The target is UPF0352 protein SO_2176 from Gammaproteobacteria: MAIQSKYSNTQVESLIAEILVVLEKHKAPTDLSLMALGNCVTHLLERKVPSESRQAVAEQFAKALAQSVKSN

The starting antibody Fv, with heavy (HC) and light (LC) chains each numbered sequentially: VH: QVQLVQSGAEVKKPGASVKVSCKVSGYLLMGLTTHWVRQAPGKGLEWMGGFDGLDGEAIYAQKFQGRVTMTEDTSTDTAYMELSSLRSEDTAVYYCATEEIFPLPQKPGSPWGQGTLVTVSS VL: QSVVTQPPSVSAAPGQKVTISCSGSSSNIGGYEVSWYQQLPGTAPKLLIYDNNKRASGIPDRFSGSKSGTSATLGITGLQTGDEADYYCGTWDDSLDAGVFGGGTKLTVL

Folding the sequences together gives this model.
């Protein structure tokens, strides 16, 4: 977002679209989709974040998600 | 919200090194990309590099490759930029600035530190 | 010299409109989002515009941004004396694998 991001919006949107195509191919209802996506996030945090920091980083991600669904 | 407080001004001789700190509060450093930007007196902004707090990896501008090291201490939420082999043309104000890594469709403002003046004089 | 160029200065009277251009190439502005920063004298830069045309929190709607091709534009209407500052565009450049800033534009309000 704010400083010089190395990822363009087109790059990010393209990846999102491909992920959503996978969910559509499985005919995944919303609950299954969120279950799958939530477990993907958990997996990435387990691989990238040291165990002593993992819960705190997960809480910051959850806060970001909550803020992103707010509307005026 | 996210606040960035940098270490104080420094005076160095040519050939020395300087390490500027940037303490982050209000957010975890591991959830941020931290950028370092400098500004020589009367000149514009110059991007030096960025450190991805999640991956623990840096990208340096080619001009500074080999002289700059960016690190982070997650136990104190403090980012560091070290510049070695200083020259008079490295005299500048050095800023840290952060960007959240996680998906935020809106983020009010991108915080910058207050700046750290580094003076290199013979 | 930056791979992204801005006019070195612009000026106008209070109440008028100015635009500040930011010219680059397909490796930077053409492929990546542009941000705009205001730097008041003696202060750190402050984000005005991100994602080409979105205002940062607390930025009044008389500040606007746009991007077309390899150029970006900051627009300021209803100029006030408090708008006197240096303005920078910033983006990513994939051939340099680096963030880049324009050279900056000094805005003078008469």
């Amino acid at each position: 977002m704010a400083i010089q991001s190395k990822y363009s919006n087109t790059q990010v949107e393209s990846l999102i679209a491909e992920i959503l195509v996978v969910l559509e191919k499985h005919k995944a209802p919303t609950d299954l989709s969120l279950m799958a996506l939530g477990n993907c996030v958990t997996h990435l945090l387990e691989r990238k974040v040291p165990s002593e920091s993992r819960q705190a980083v997960a809480e910051q991600f959850a806060k970001a998600l909550a803020q992103s669904v707010k509307s005026n | 919200q996210v606040q960035l407080v940098q270490s104080g001004a420094e005076v160095k001789k040519p050939g020395a090194s300087v390490k500027v700190s940037c303490k982050v509060s209000g957010y975890l450093l591991m959830g941020l990309t931290t950028h370092w930007v400098r500004q020589a007196p009367g000149k514009g902004l110059e991007w030096m590099g960025g450190f991805d707090g999640l991956d623990g990896e840096a990208i340096y501008a080619q001009k500074f490759q080999g002289r700059v090291t960016m690190t982070e201490d997650t136990s104190t939420d403090t980012a560091y930029m070290e510049l070695s082999s200083l020259r008079s043309e490295d005299t500048a104000v050095y800023y840290c600035a952060t960007e959240e890594i996680f998906p935020l469709p809106q983020k009010p403002g991108s915080p910058w530190g207050q700046g750290t003046l580094v003076t290199v004089s013979s | 010299q930056s791979v992204v160029t801005q006019p070195p200065s612009v000026s106008a009277a209070p109440g008028q409109k100015v635009t500040i251009s930011c010219s680059g190439s397909s490796s930077n502005i053409g492929g990546y989002e542009v941000s705009w920063y205001q730097q008041l004298p003696g202060t750190a830069p402050k984000l005005l515009i991100y994602d080409n045309n979105k205002r940062a929190s607390g930025i009044p709607d008389r500040f606007s941004g746009s991007k077309s091709g390899t150029s970006a534009t900051l627009g300021i209407t209803g100029l006030q004396t408090g708008d006197e500052a240096d303005y920078y565009c910033g983006t990513w450049d994939d051939s340099l694998d680096a963030g880049v800033f324009g050279g900056g534009t000094k805005l003078t309000v008469l």

All structures and outcomes here were predicted rather than measured, and real binding may differ.

Round 1 paired HC K107->Y with LC E33->Q. The lysine had no stable contact with the target, while the glutamate lay against target S8 and N9 and hydrogen-bonded to the N9 backbone. The pair ranked lower than the starting design, which remained the reference. HC Y107 found no lasting partner, and LC Q33 still bonded to target N9 but left S8. A carboxylate may accept a backbone hydrogen bond better than an amide does, although either mutation could have been responsible.

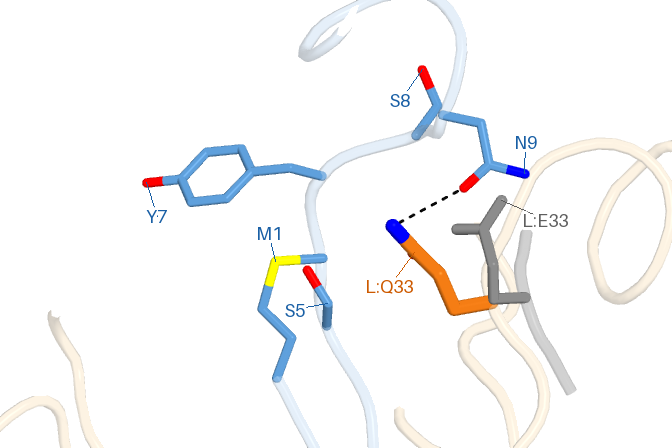
LC E33->Q near target S8 and N9, with the old side chain gray, the new one orange and target residues blue. Here and below, any dashes link polar atoms that lie close in one sampled model; a bond that most other predictions lack is treated as absent in the text.

Round 2 tried HC Q106->E and LC G31->Q, at positions that only grazed target Q67 and S8, respectively. The ranking hardly moved, and the reference stayed. HC E106 made no persistent contact and LC Q31 still just brushed target S8, suggesting that these peripheral sites contributed little.

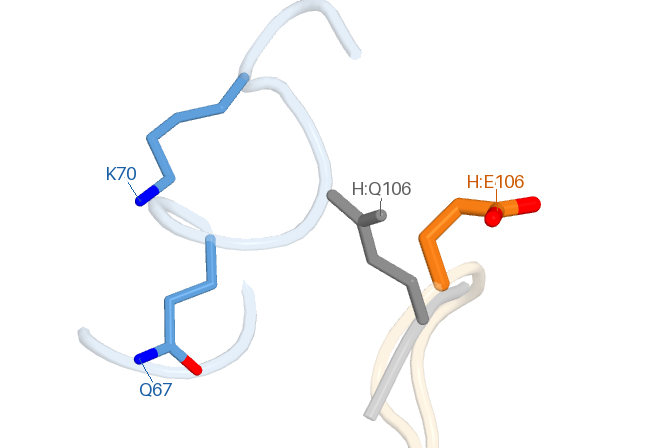
HC Q106->E beside target Q67 and K70.

Round 3 combined HC F102->R, HC L104->Y, LC D51->L and LC G99->T. HC F102 had rested on target V57, Q60 and F61, and HC L104 on target A64; the two LC residues had skimmed target N9 and Q4, respectively. This set was computed to be unfavorable and was dropped. The variant could not be placed reliably on the target. Arginine's charge plausibly suited the largely hydrophobic helix face poorly, but its effect was not isolated.

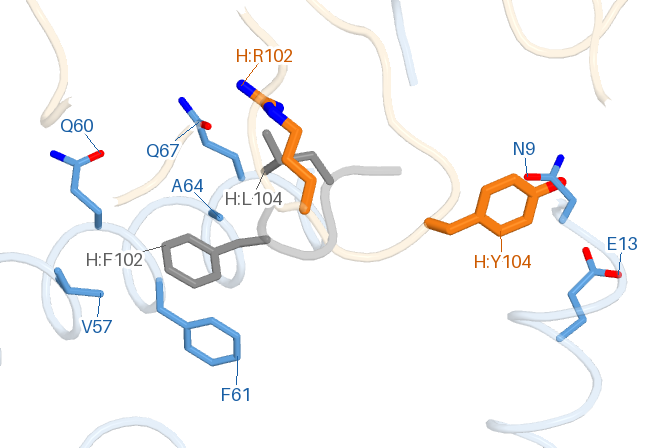
HC L104->Y and F102->R, overlaid on the earlier design's pose, near target V57, Q60, F61 and A64.

In round 4, LC E33->Q was made alone, again replacing the glutamate that met target S8 and the backbone of N9. It ranked lower, this time without a dependable pose. Because the two side chains are nearly the same size, the negative charge or its hydrogen bonding probably mattered.

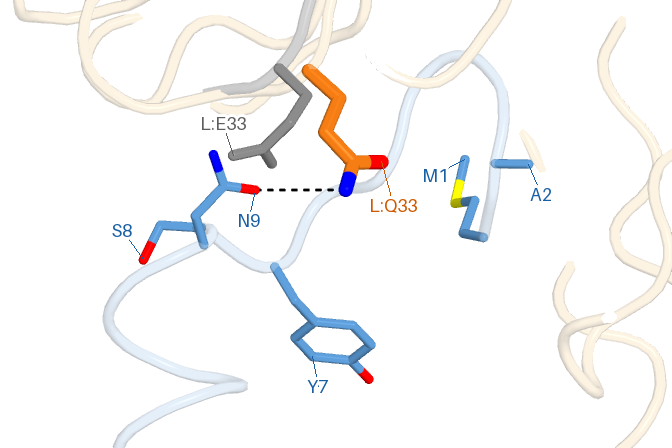
LC E33->Q with target Y7, S8 and N9.

Round 5 introduced HC L28->Y and LC W92->F. The leucine had touched target A56 and Q60, and the tryptophan had stretched along target Q4, S5 and K6. The variant ranked far lower, and its placement was uncertain. Tyrosine might have crowded the helix, or phenylalanine might have covered the target's N-terminal loop less well; the pair could not separate these explanations.

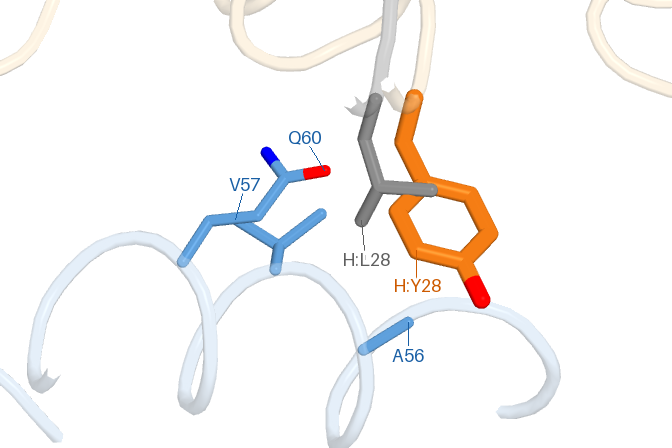
HC L28->Y next to target A56, V57 and Q60.

Round 6 made LC D51->G, at a CDR-L2 aspartate in marginal contact with target N9. The mutation was computed to be unfavorable, leaving the starting design as the reference. No trustworthy pose emerged, and so faint an original contact did not explain the loss.

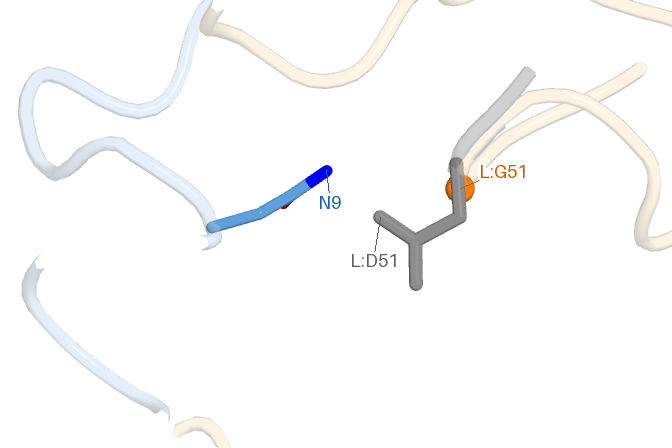
LC D51->G beside target N9.

Round 7 brought together HC L28->V, HC L104->F, HC G109->K and LC G31->T. HC L28 had contacted target A56 and Q60, and HC L104 only target A64. HC G109 had no regular partner, and LC G31 grazed target S8. The combination ranked higher and became the reference. HC F104 now spread across target F61, A64, L65 and S68, while the other mutated positions behaved as before. Elsewhere, HC E99 reached target I3, and HC P103 replaced LC Y50 against target M1. The ring's broader hydrophobic coverage was a plausible contributor, but the gain belonged to the whole set.

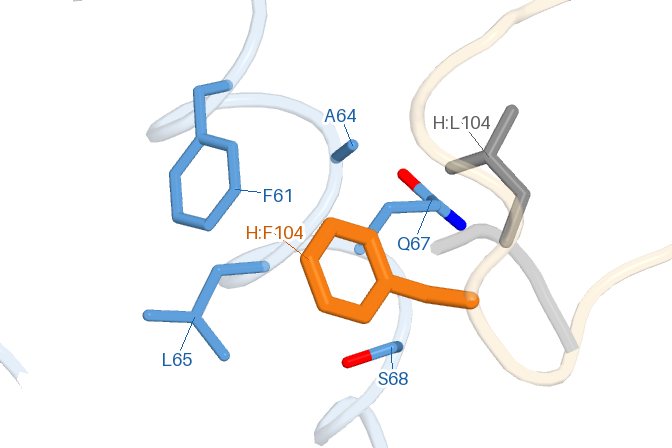
HC L104->F with target F61, A64, L65 and S68.

In round 8, the mutations were HC G31->T, at a CDR-H1 site with no consistent contact, and HC P103->G, at the proline touching target M1. They were computed to be favorable, and both were carried forward. HC T31 settled against target V57 and Q60, whereas HC G103 let go of M1. HC F102 lost target V57, LC Y32 lost target K6, and LC D51 lost a bond to the target M1 backbone. Threonine may have filled a gap beside the helix, and glycine may have relaxed CDR-H3.

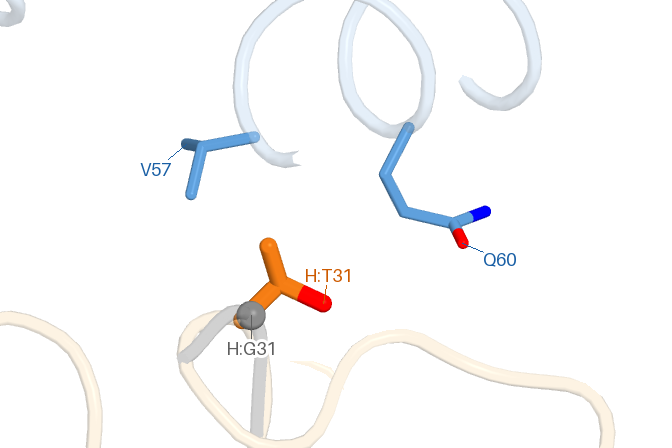
HC G31->T facing target V57 and Q60.

Round 9 tested HC E99->Y and LC Y50->F. In the current reference, the glutamate lightly touched target M1, I3, Q4 and S5, and the framework tyrosine just reached M1. The result was about level, and neither mutation was kept. HC Y99 lay along target I3, Q4 and S5, but LC F50 had no firm contact and LC W92 lost S5. Gains and losses along this loop may have cancelled.

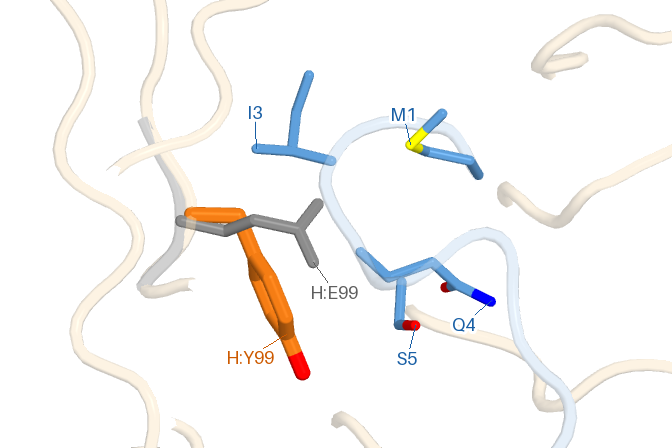
HC E99->Y among target M1, I3, Q4 and S5.

Round 10 applied HC H35->G and HC D55->F. The histidine had sat against target I3, while the aspartate by now only skirted target K48. This design ranked below the reference. HC G35 scarcely reached target A2 and I3, and HC F55 gained no hold on K48. Removing the side chain that supported target I3 was a likely cost, despite new contacts elsewhere, though losing a negative charge near a lysine could also have counted.

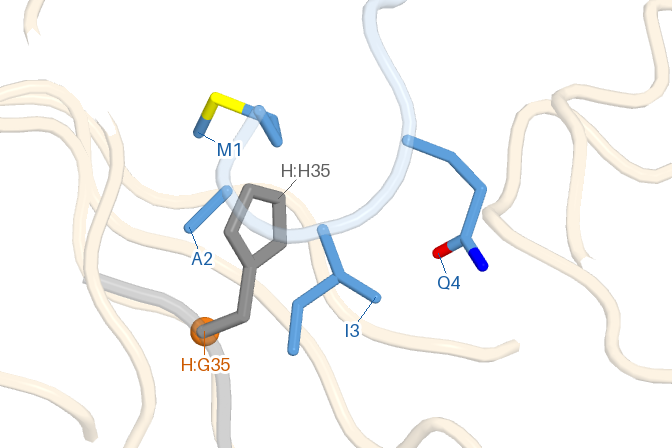
HC H35->G near target A2, I3 and Q4.

Round 11 joined HC K107->R to LC D51->Q. The lysine still lacked a stable partner, whereas the aspartate now hydrogen-bonded to target N9. Together they were computed to be unfavorable. HC R107 merely brushed target N72, LC Q51 disengaged, and LC E33 lost its bond to the target N9 backbone. Taken with round 6, this hinted that the short, acidic aspartate helped organize the region.

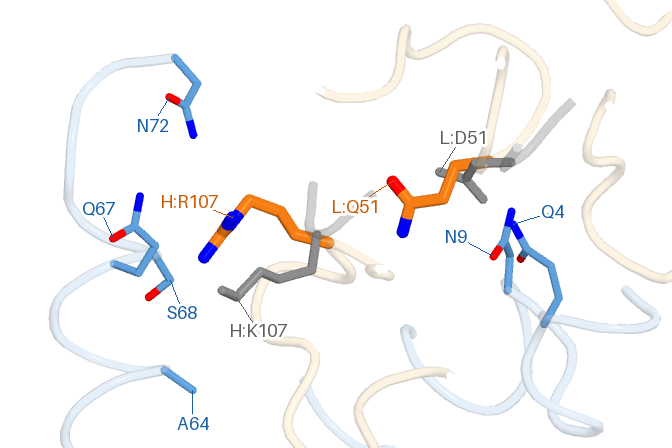
HC K107->R and LC D51->Q, with target residues including N9, S68 and N72.

Round 12 made HC F102->L and the reversion LC T31->G. The phenylalanine had covered target Q60, F61 and A64, and the threonine had been at the edge of target S8. The variant ranked lower. HC L102 retained only target F61, LC G31 stayed marginal, and LC D51 lost its bond to target N9. Leucine probably spanned less of the helix than a flat ring did, so hydrophobicity alone seemed insufficient.

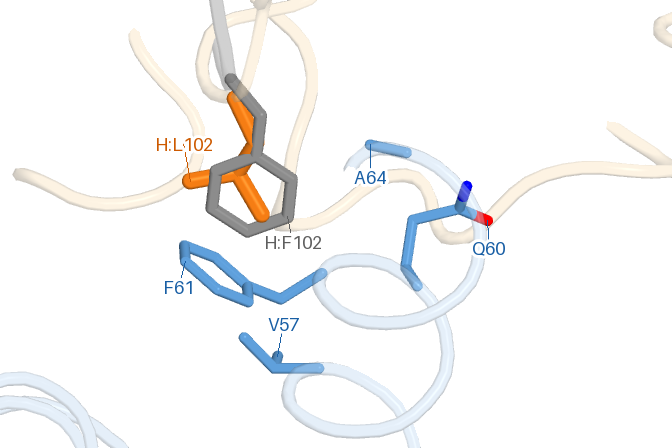
HC F102->L against target V57, Q60, F61 and A64.

In round 13, LC W92->L replaced the CDR-L3 ring lying along target Q4, S5 and K6. This single mutation was computed to be unfavorable. Leucine kept target K6 and picked up M1 but gave up Q4 and S5, and a new salt bridge from HC D52 to target K6 did not compensate. The loop apparently preferred a broad, flat surface to a branched one.

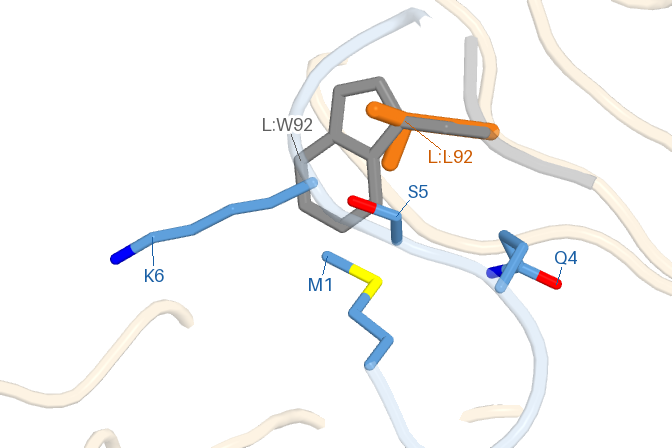
LC W92->L alongside target M1, Q4, S5 and K6.

Round 14 changed only HC P105->G, at a CDR-H3 proline that no longer had a sustained target contact. It ranked higher and gave the new reference. The glycine also stayed clear of the target. Around it, HC Y27 gained a hydrogen bond to target Q60 and HC F102 regained target V57, while HC F104 lost target S68 and LC D51 its bond to target N9. The benefit was presumably indirect, with a freer backbone letting the loop reseat itself.

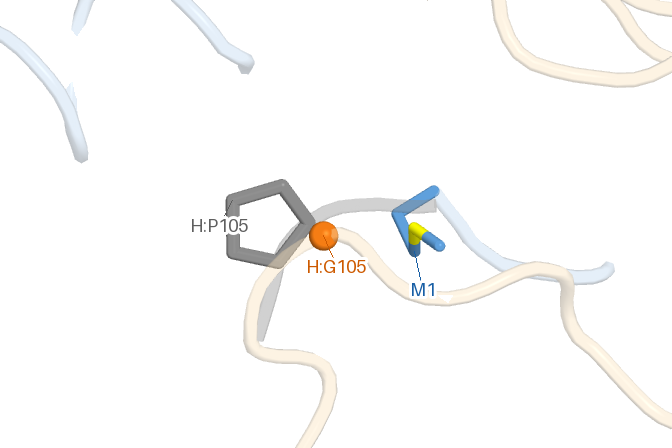
HC P105->G, shown with target M1.

Round 15 coupled HC F104->S with LC D51->L. The ring had pressed on target F61, A64 and L65, and the aspartate had glancing contacts with target M1 and N9. The pair was computed to be strongly unfavorable. HC S104 kept target A64 and formed a backbone-to-backbone hydrogen bond with S68, but abandoned F61 and L65. LC L51 hardly met target N9, and HC E99 lost target I3. Lost hydrophobic coverage was a likely cause, although replacing LC D51 had also been costly by itself in round 6.

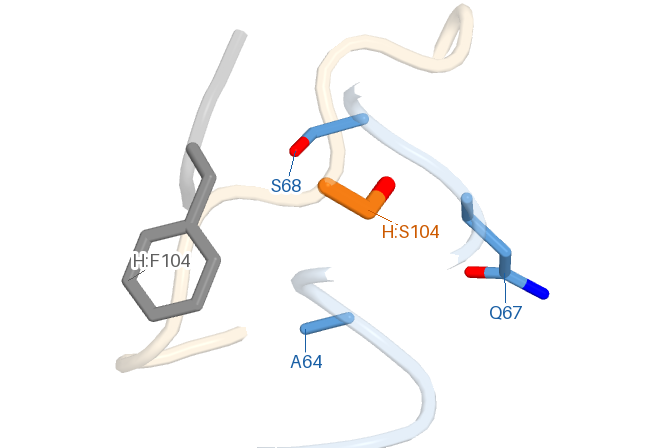
HC F104->S near target A64, Q67 and S68, with the old binder overlaid on the new pose.

Round 16 involved HC Y27->V and LC W92->Y. The tyrosine had both touched and hydrogen-bonded to target Q60, and the tryptophan had lined target Q4, S5 and K6. The ranking was essentially unchanged, so the reference stood. HC V27 still touched target Q60, which now bonded to HC E100, and LC Y92 preserved the tryptophan's contacts. Tyrosine, also a flat ring with a polar group, seemed an adequate substitute at LC 92.

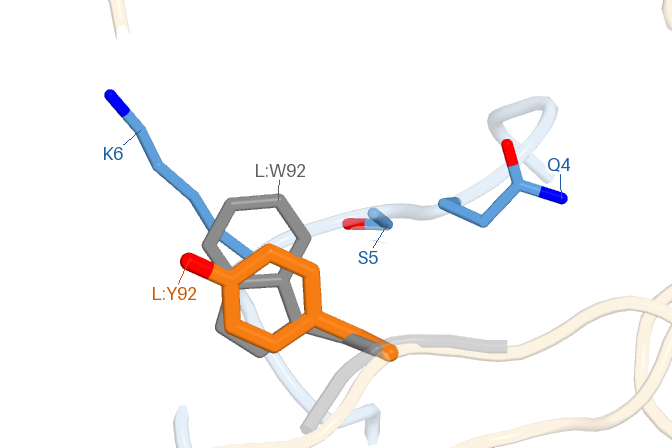
LC W92->Y along target Q4, S5 and K6.

In round 17, HC E99->S shortened a side chain that had leaned on target I3. Its computed effect was roughly neutral, and it was not retained. Serine only grazed target M1 and I3, HC Y27 lost its bond to target Q60, and LC W92 slipped off target Q4. As in round 9, the position appeared tolerant of changes in size and charge.

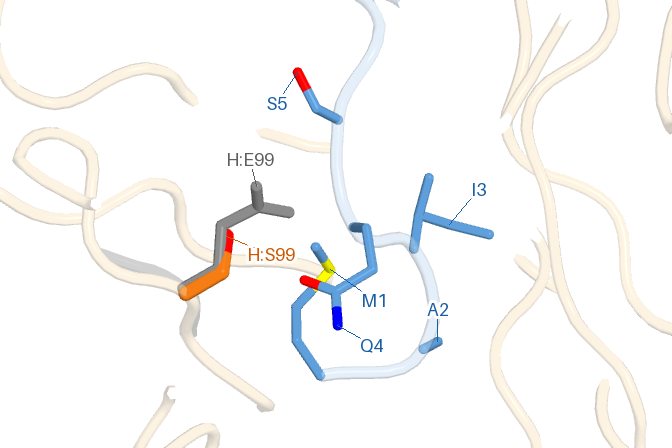
HC E99->S beside target residues M1 through S5.

Round 18 comprised HC Y27->H, HC T98->I, HC E99->D and LC E33->Y. HC Y27 had bonded to target Q60, HC T98 had skimmed target I3, and HC E99 had rested on it. LC E33 had held target S8 and N9. The set ranked lower and was discarded. HC H27 and I98 kept their predecessors' contacts, and HC D99 met target M1, A2 and I3, bonding to the backbone of the latter two. LC Y33 touched target N9 but lost S8 and the backbone bond. That loss may have outweighed the gains, in keeping with round 4.

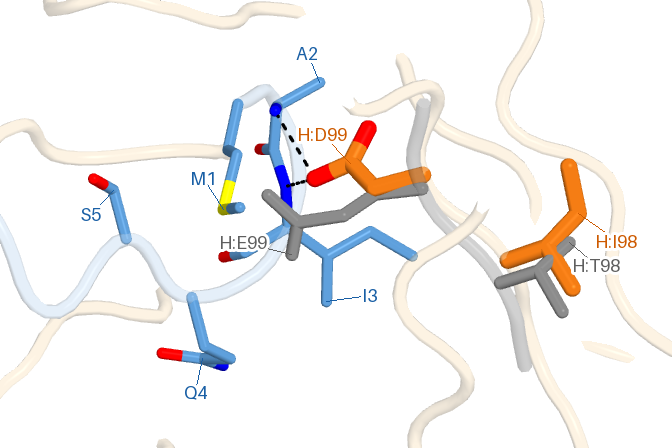
HC E99->D and T98->I near target residues M1 through S5.

The best design was the reference from round 14, carrying HC L28->V, G31->T, P103->G, L104->F, P105->G and G109->K, plus LC G31->T. It ranked far higher than the start, and its interface was predicted with confidence.

Its sequence: VH: QVQLVQSGAEVKKPGASVKVSCKVSGYVLMTLTTHWVRQAPGKGLEWMGGFDGLDGEAIYAQKFQGRVTMTEDTSTDTAYMELSSLRSEDTAVYYCATEEIFGFGQKPKSPWGQGTLVTVSS VL: QSVVTQPPSVSAAPGQKVTISCSGSSSNIGTYEVSWYQQLPGTAPKLLIYDNNKRASGIPDRFSGSKSGTSATLGITGLQTGDEADYYCGTWDDSLDAGVFGGGTKLTVL

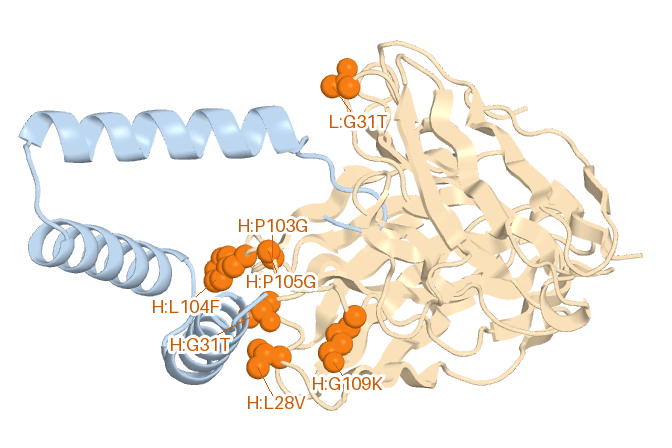
The whole final complex, with the target pale blue, the binder pale orange and side chains that differ from the start as orange spheres.

The predictions favored a binder that held two parts of this target. On the helix from target A56 to S68, they favored phenylalanines at HC 102 and 104 around target F61, supported by HC V28, M30 and T31. Glycine was preferred to proline at HC 105, and possibly at HC 103. Along the target's N-terminal stretch, they favored HC H35 against I3, tryptophan or tyrosine at LC 92 over Q4 to K6, and acidic LC E33 and D51 near N9. LC Y32 and the backbone bonds made by LC S35 and Y37 completed that surface, but these residues were never varied.

HC 27 and 99 appeared more permissive, and extra contacts alone did not ensure a higher rank. The predictions argued against small, aliphatic or charged replacements for the CDR-H3 rings, leucine at LC 92, stripping the HC 35 side chain, and removing the acid at LC 33 or 51, with the LC lessons resting most firmly on single mutations.